Client: Which surface of the target does this nanobody cover? The target is a bacterial DUF192 domain-containing protein, possibly just one domain of it.

Target sequence: MSRPARWILVLSMLACGRSPPPEPRLANGEKIWISAGGVSLRVEVASTPESRSRGLMLREDLEWNEGILFVFDREGIYGFWMKDTFLPLSIAFVDSRRTIVAIEDMAPLDESIHLPPRPVLYALEVHRDWFRTHGVRVGDRLEFLGSPPPQEPGGALRDESSAPREQP

Starting nanobody: QVQLVESGGGLVQAGGSLRLSCAASGSIPSFYSSGWYRQAPGKQRELVATISSGGSTDYADSVKGRFTISRDNAKNTVYLQMNSLKPEDTAVYYCRHTEISGRLIQVYWGQGTQVTVSS

This is the structural model for those sequences.
Amino acid sequence: MSRPARWILVLSMLACGRSPPPEPRLANGEKIWISAGGVSLRVEVASTPESRSRGLMLREDLEWNEGILFVFDREGIYGFWMKDTFLPLSIAFVDSRRTIVAIEDMAPLDESIHLPPRPVLYALEVHRDWFRTHGVRVGDRLEFLGSPPPQEPGGALRDESSAPREQP
Amino acid sequence: QVQLVESGGGLVQAGGSLRLSCAASGSIPSFYSSGWYRQAPGKQRELVATISSGGSTDYADSVKGRFTISRDNAKNTVYLQMNSLKPEDTAVYYCRHTEISGRLIQVYWGQGTQVTVSS
Repeated sequence: MSRPARWILVLSMLACGRSPPPEPRLANGEKIWISAGGVSLRVEVASTPESRSRGLMLREDLEWNEGILFVFDREGIYGFWMKDTFLPLSIAFVDSRRTIVAIEDMAPLDESIHLPPRPVLYALEVHRDWFRTHGVRVGDRLEFLGSPPPQEPGGALRDESSAPREQP
Repeated sequence: QVQLVESGGGLVQAGGSLRLSCAASGSIPSFYSSGWYRQAPGKQRELVATISSGGSTDYADSVKGRFTISRDNAKNTVYLQMNSLKPEDTAVYYCRHTEISGRLIQVYWGQGTQVTVSS
């Protein structure tokens, strides 16, 4: 007896001009849009043991506003290191409530182990400094967007090209 | 899905011995390393002993010569033999296993077992 989700979304749009879209499935290997602390980026989903194990190993490029989202089957303590990983990365550890619980920088090829301070269900890797540059902090949340975010609808907020944004 | 169950804790007088066991069950992976950690009230959790998959062991200075870590791979069990116990050994003891696969280090913790050493 429930109405289709699409019709519910239309009704919500009339209330505020936008209803929350259905959350995307986090299917392995797909590129999806997410936001972290309200900042949008496109991520490749790693949701199988093989893709999570590989991550960004041997990759030599990554667009500035792109990353990889690790999706685990259950909450746990999942550590990361930079073996065979050439890109300078930052990682956000994210719990089942989609809250960022830790952010750490990871140097290329450094085999130091990075552990979350408590169980997590996701991890998000981006270019080093991406979180700091965009003001994304511990306590911020991830949101999984159902479609690409609106293309800079209020004017050009800024170019989100691969050029790094250097901040002190 | 690995479950770790510690046993063998309890109350013991100074100078006594205890043997802790950590049995792994469920979908048991090949562990890269195994170890025991302990946490006294108000203190950070600290390493006590480790054993690598190849059998190499390492110990905290405070327990060296008194504690022995060992492993029985057929039983998927790691042991900590604790001899010459002192009141400062009083803590919750945690079993930890580590699995490494590519970029990932998966860490498994037990629930902990209390060891209390009375003077």

Consultant: It covers a patch where a short helix, containing target R52 and S53, lies near a strand running through Y78, G79 and F80 and the loop that continues with W81. The nanobody reaches it mainly with CDR3. Numbering is sequential along each chain, not an antibody scheme. Every structure and every effect on binding discussed here comes from computation rather than experiment. Each design is compared with the incumbent, the best one so far.

Client: What does the replacement R103G in the binder's CDR3 do?

Consultant: It is expected to reduce affinity sharply. In the starting design, R103 forms backbone hydrogen bonds with target S53 and W81. It also rests against S53, M57 and T85, hydrogen bonds to T85 and the W81 backbone, and makes a salt bridge with E125. Glycine has no side chain to offer, and the variant has no reliable pose. The likely cost is the loss of arginine's reach and charge, perhaps along with a looser loop.

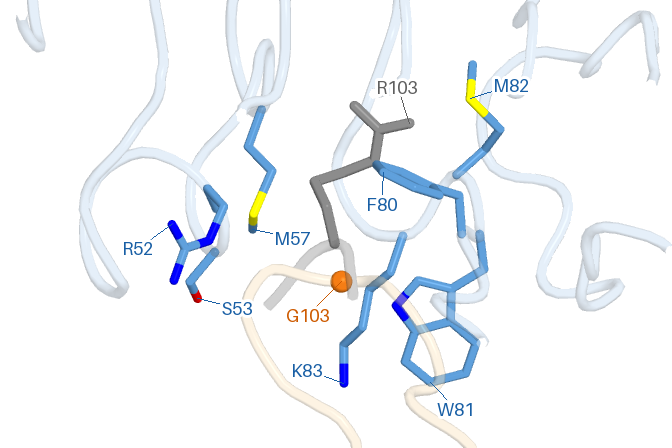
R103G laid onto the earlier design's pose, with the old side chain in gray, the new residue in orange and target residues including S53, M57 and W81 in blue. The close-ups each come from a single predicted structure, whose polar contacts are dashed; the text follows the consensus of the predictions, so the two can differ.

Client: How about I105L with Q106R, further along CDR3?

Consultant: That design is less likely to bind, by the model. Binder I105 pairs its backbone with target G79 and nestles against G79, F80, W81 and I113, while Q106 lies against Y78. Leucine moves the side chain's branch point outward, and arginine adds length and charge. Either could disturb the fit, but the pose is uncertain and their effects cannot be separated.

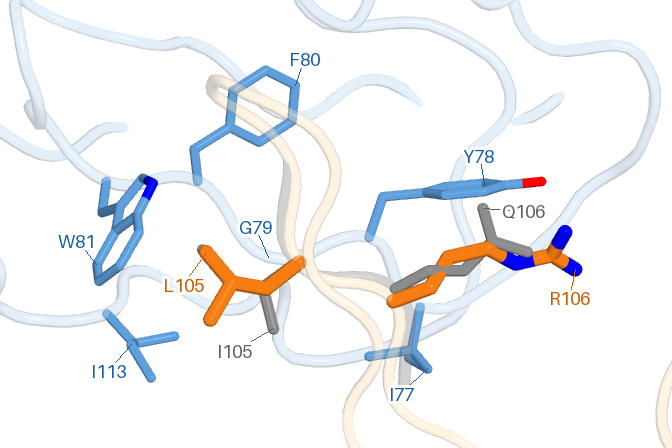
I105L and Q106R beside target I77, Y78, G79, F80, W81 and I113.

Client: And R103Y together with I105V?

Consultant: A large drop in affinity is expected, and no dependable pose emerges. Tyrosine can hydrogen bond but cannot reproduce the salt bridge to target E125. Valine is a carbon short of isoleucine and may fill the space by F80 and W81 less well. Both are plausible contributors.

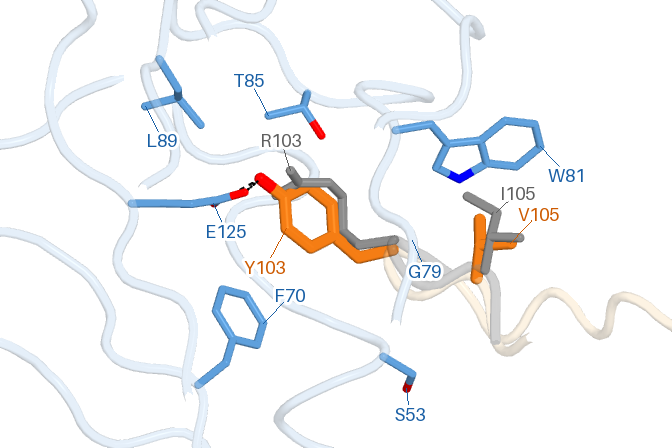
R103Y and I105V with target S53, G79, W81, T85 and E125.

Client: What happens with R103L and Q106M?

Consultant: By the model, binding becomes less likely. Leucine could mimic the hydrocarbon part of arginine near target M57, but has no polar tip for T85 or E125. Methionine swaps the amide beside Y78 for a flexible, nonpolar chain. With no trustworthy pose, the contacts cannot say how the loss divides between them.

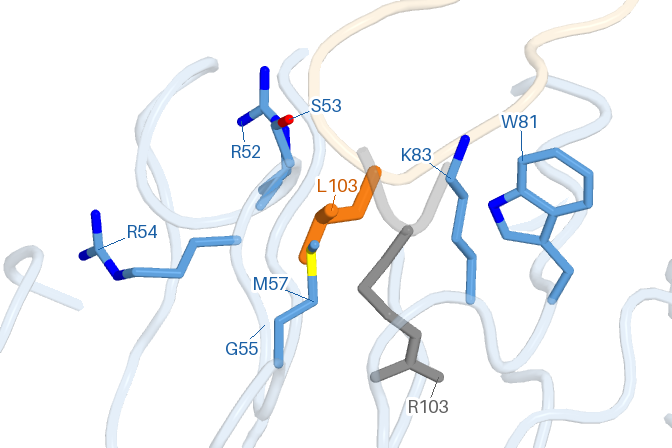
R103L laid onto the earlier design's pose, near target S53, M57 and W81.

Client: What about I105T alone?

Consultant: This replacement is expected to reduce affinity. Threonine branches next to the backbone as isoleucine does, but is smaller and carries a hydroxyl. The model cannot place this variant with confidence, so I can only infer that the surface formed by target F80, W81 and I113 prefers isoleucine's nonpolar bulk and shape.

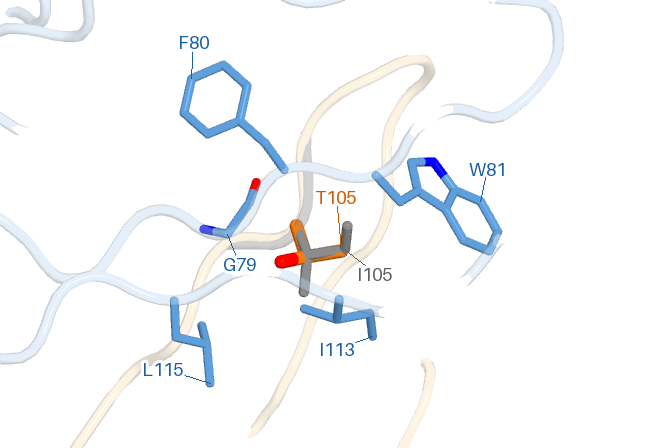
I105T beside target G79, F80, W81, I113 and L115.

Client: How does R103D fare?

Consultant: It is much less likely to bind, by the model, and its pose is unresolved. Aspartate is short and negative where arginine is long and positive. It probably cannot reach target T85, and its charge opposes the pairing with E125. Every replacement tried at binder position 103 removes that long cationic group, which may be the shared problem.

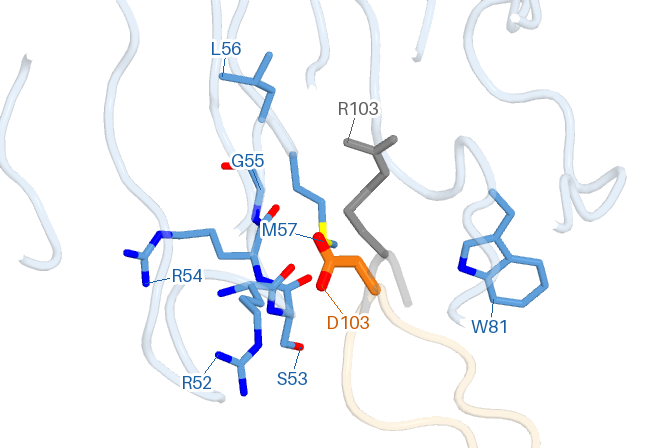
R103D laid onto the earlier design's pose, near target R52, S53, M57 and W81.

Client: Suppose the binder takes G102L and I105G.

Consultant: Affinity is expected to fall steeply. G102 uses its backbone to hydrogen bond with target S53 and W81, and a leucine there might crowd that close approach. Glycine at 105 gives up the side chain that meets F80, W81 and I113. No convincing pose is found, and the pair does not reveal which matters more.

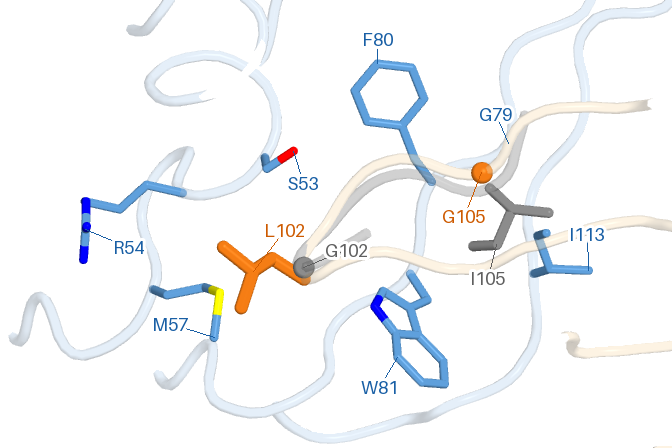
G102L and I105G with target S53, M57, G79, F80, W81 and I113.

Client: And G102S by itself?

Consultant: The model makes this design far less likely to bind. Even a small side chain leaves it without a dependable pose. Glycine may be needed because there is little room by target S53 and W81, or because the loop takes a backbone conformation that other residues adopt poorly. Either reading also fits leucine.

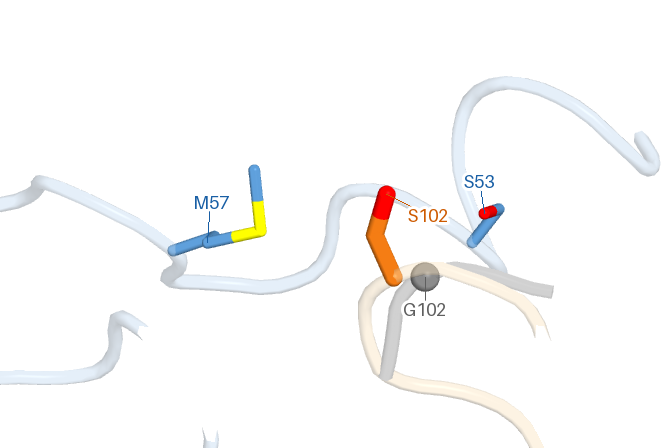
G102S next to target S53 and M57.

Client: What do L104F and Q106F do together?

Consultant: They are expected to reduce affinity. Binder L104 sits against target R52, F72 and F80, and Q106 against Y78. Aromatic neighbours can suit phenylalanine, but its rigid ring needs space and the proper angle. One or both rings may lack that, though the pose is too uncertain to tell.

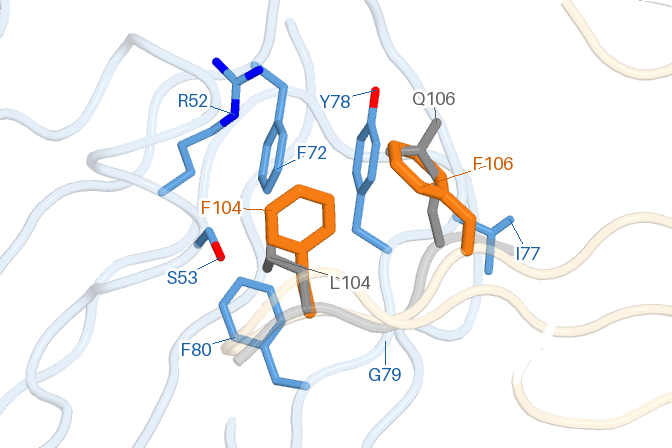
L104F and Q106F among target R52, F72, Y78 and F80.

Client: How about Q106N with V107T?

Consultant: This pair leaves the nanobody less likely to bind, by the model. Asparagine shortens the side chain by target Y78. Threonine puts a hydroxyl where V107 only grazes the nonpolar I77 and L115. The variant has no reliable pose, and such light original contacts do not explain the loss well. The starting design is still the incumbent.

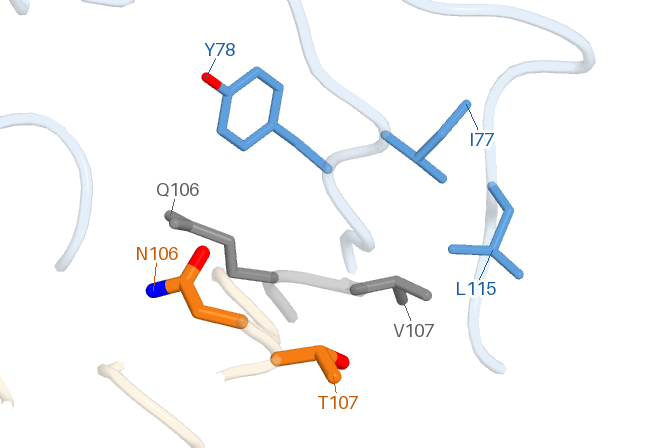
Q106N and V107T near target I77, Y78 and L115.

Client: What about P29G in CDR1 with I100V in CDR3?

Consultant: Together they are expected to enhance affinity. Binder position 29 makes no lasting contact with the target before or after, and V100 lies against target W81 just as I100 does. The difference appears elsewhere, as binder Y32 now rests on W81 and I113. Glycine may free CDR1 to move, or the smaller valine may make room, but neither replacement is isolated. This design becomes the incumbent, and both carry forward.

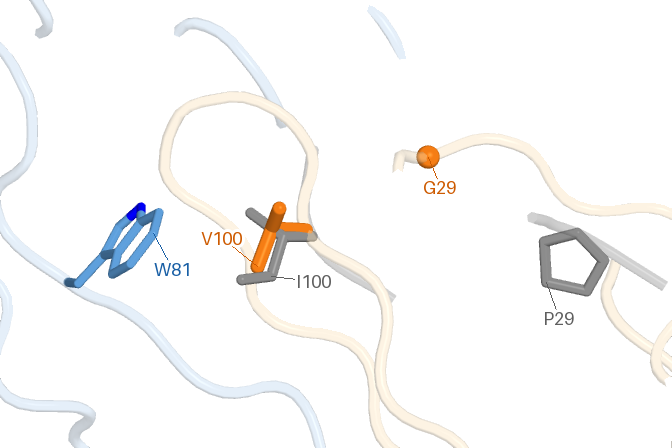
I100V and P29G, with target W81.

Client: On that incumbent, what does Y32W do?

Consultant: By the model, it makes binding less likely. Tyrosine in this CDR1 position touches target W81 and I113, whereas tryptophan keeps no consistent contact with the target. The larger ring system presumably cannot settle into the same space, so being aromatic does not seem to be enough.

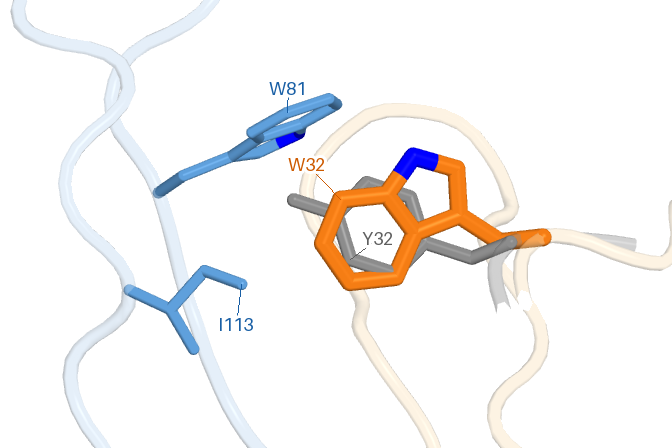
Y32W near target W81 and I113.

Client: And Y32R?

Consultant: Reduced affinity is expected. Arginine still meets target I113 but loses W81. Both replacements at 32 give up the W81 contact, which suggests that tyrosine's ring has a suitable size and shape to bridge these target side chains. Y32 stays.

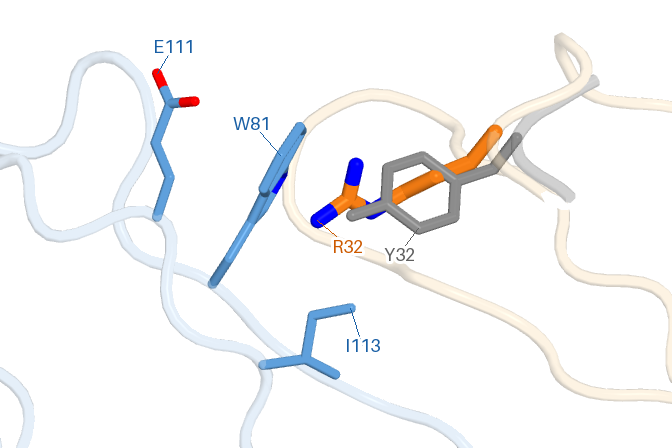
Y32R with target W81, E111 and I113.

Client: How does Q106S turn out?

Consultant: That design is more likely to bind, by the model. Glutamine lies against target Y78, while serine only brushes I77 and Y78, and binder L104 also loses its contact with R52. The contacts therefore do not explain the gain. A very small side chain may let this stretch of CDR3 settle more easily, but the other replacements at 106 all come in pairs and cannot confirm that. S106 joins the incumbent.

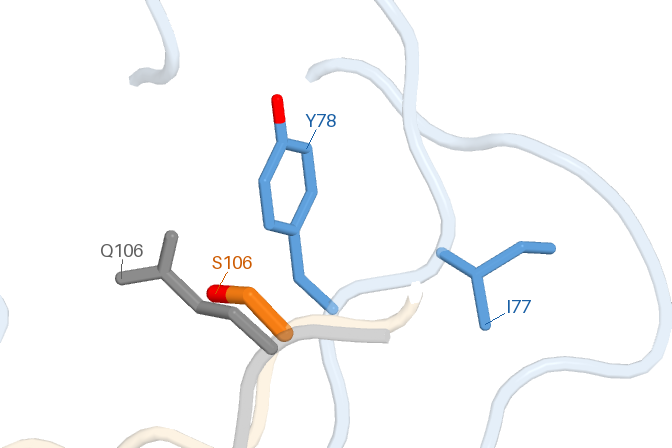
Q106S beside target I77 and Y78.

Client: What is the effect of L104I?

Consultant: It is expected to enhance affinity. In the incumbent, binder L104 touches target F72, Y78 and F80. Isoleucine keeps those, regains R52 and reaches F70 as well. The two residues are isomers, so the benefit probably comes from shape: branching nearer the backbone seems to fit this aromatic cluster better, and it also favors an extended chain. I104 is carried forward.

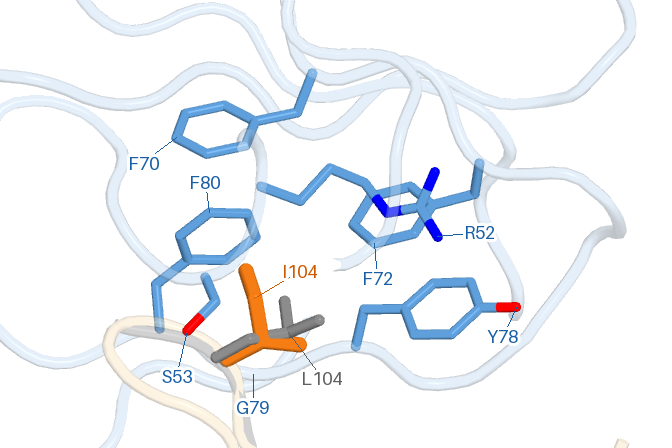
L104I among target R52, F70, F72, Y78 and F80.

Client: And I28V in CDR1?

Consultant: Expected affinity is essentially unchanged. Neither isoleucine nor valine holds a steady contact with the target here, so removing a carbon plausibly has little to affect. The incumbent keeps I28.

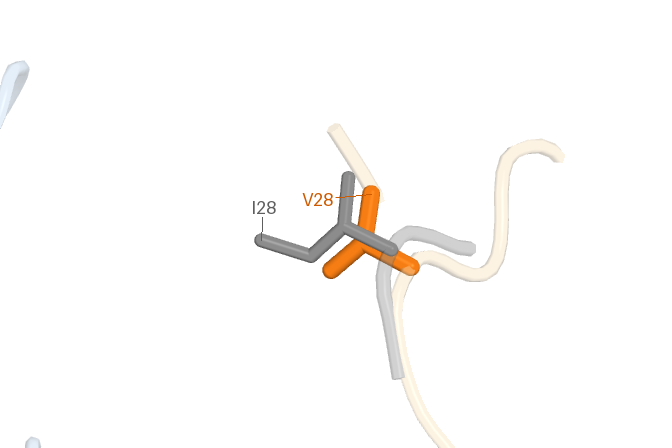
I28V, with no target residue close enough to be drawn.

Client: Which design is best overall?

Consultant: The one carrying P29G, I100V, L104I and Q106S. By the model it is far more likely to bind than the starting nanobody, and its interface is predicted with confidence.

Final nanobody: QVQLVESGGGLVQAGGSLRLSCAASGSIGSFYSSGWYRQAPGKQRELVATISSGGSTDYADSVKGRFTISRDNAKNTVYLQMNSLKPEDTAVYYCRHTEVSGRIISVYWGQGTQVTVSS

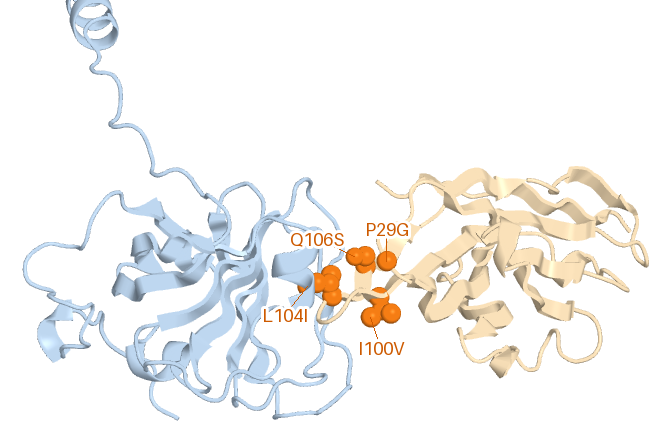
The whole final complex, with the target in pale blue, the binder in pale orange and the side chains that differ from the start as orange spheres.

Client: So what does this target want from a binder?

Consultant: The predictions favor a CDR3 that hydrogen bonds through its backbone, with binder S101, G102 and R103 meeting target S53, G102 and R103 meeting W81, I105 pairing with G79 and V107 with I77. Position 102 appears to need glycine, and 103 a long, positive arginine that reaches T85 and E125. Isoleucine is favored at 104, against F70, F72, Y78 and F80, and at 105, against F80, W81 and I113. Binder Y32 and V100 add cover on W81, and a small serine suits 106. Framework Q1 also hydrogen bonds to target R74, though that position is untested.

The predictions argue against adding a side chain at 102, removing or reversing the charge at 103, putting a smaller polar residue at 105, or exchanging tyrosine at 32 for tryptophan or arginine. Bulky residues at 104 and 106 look unpromising too, although that evidence comes only from paired replacements.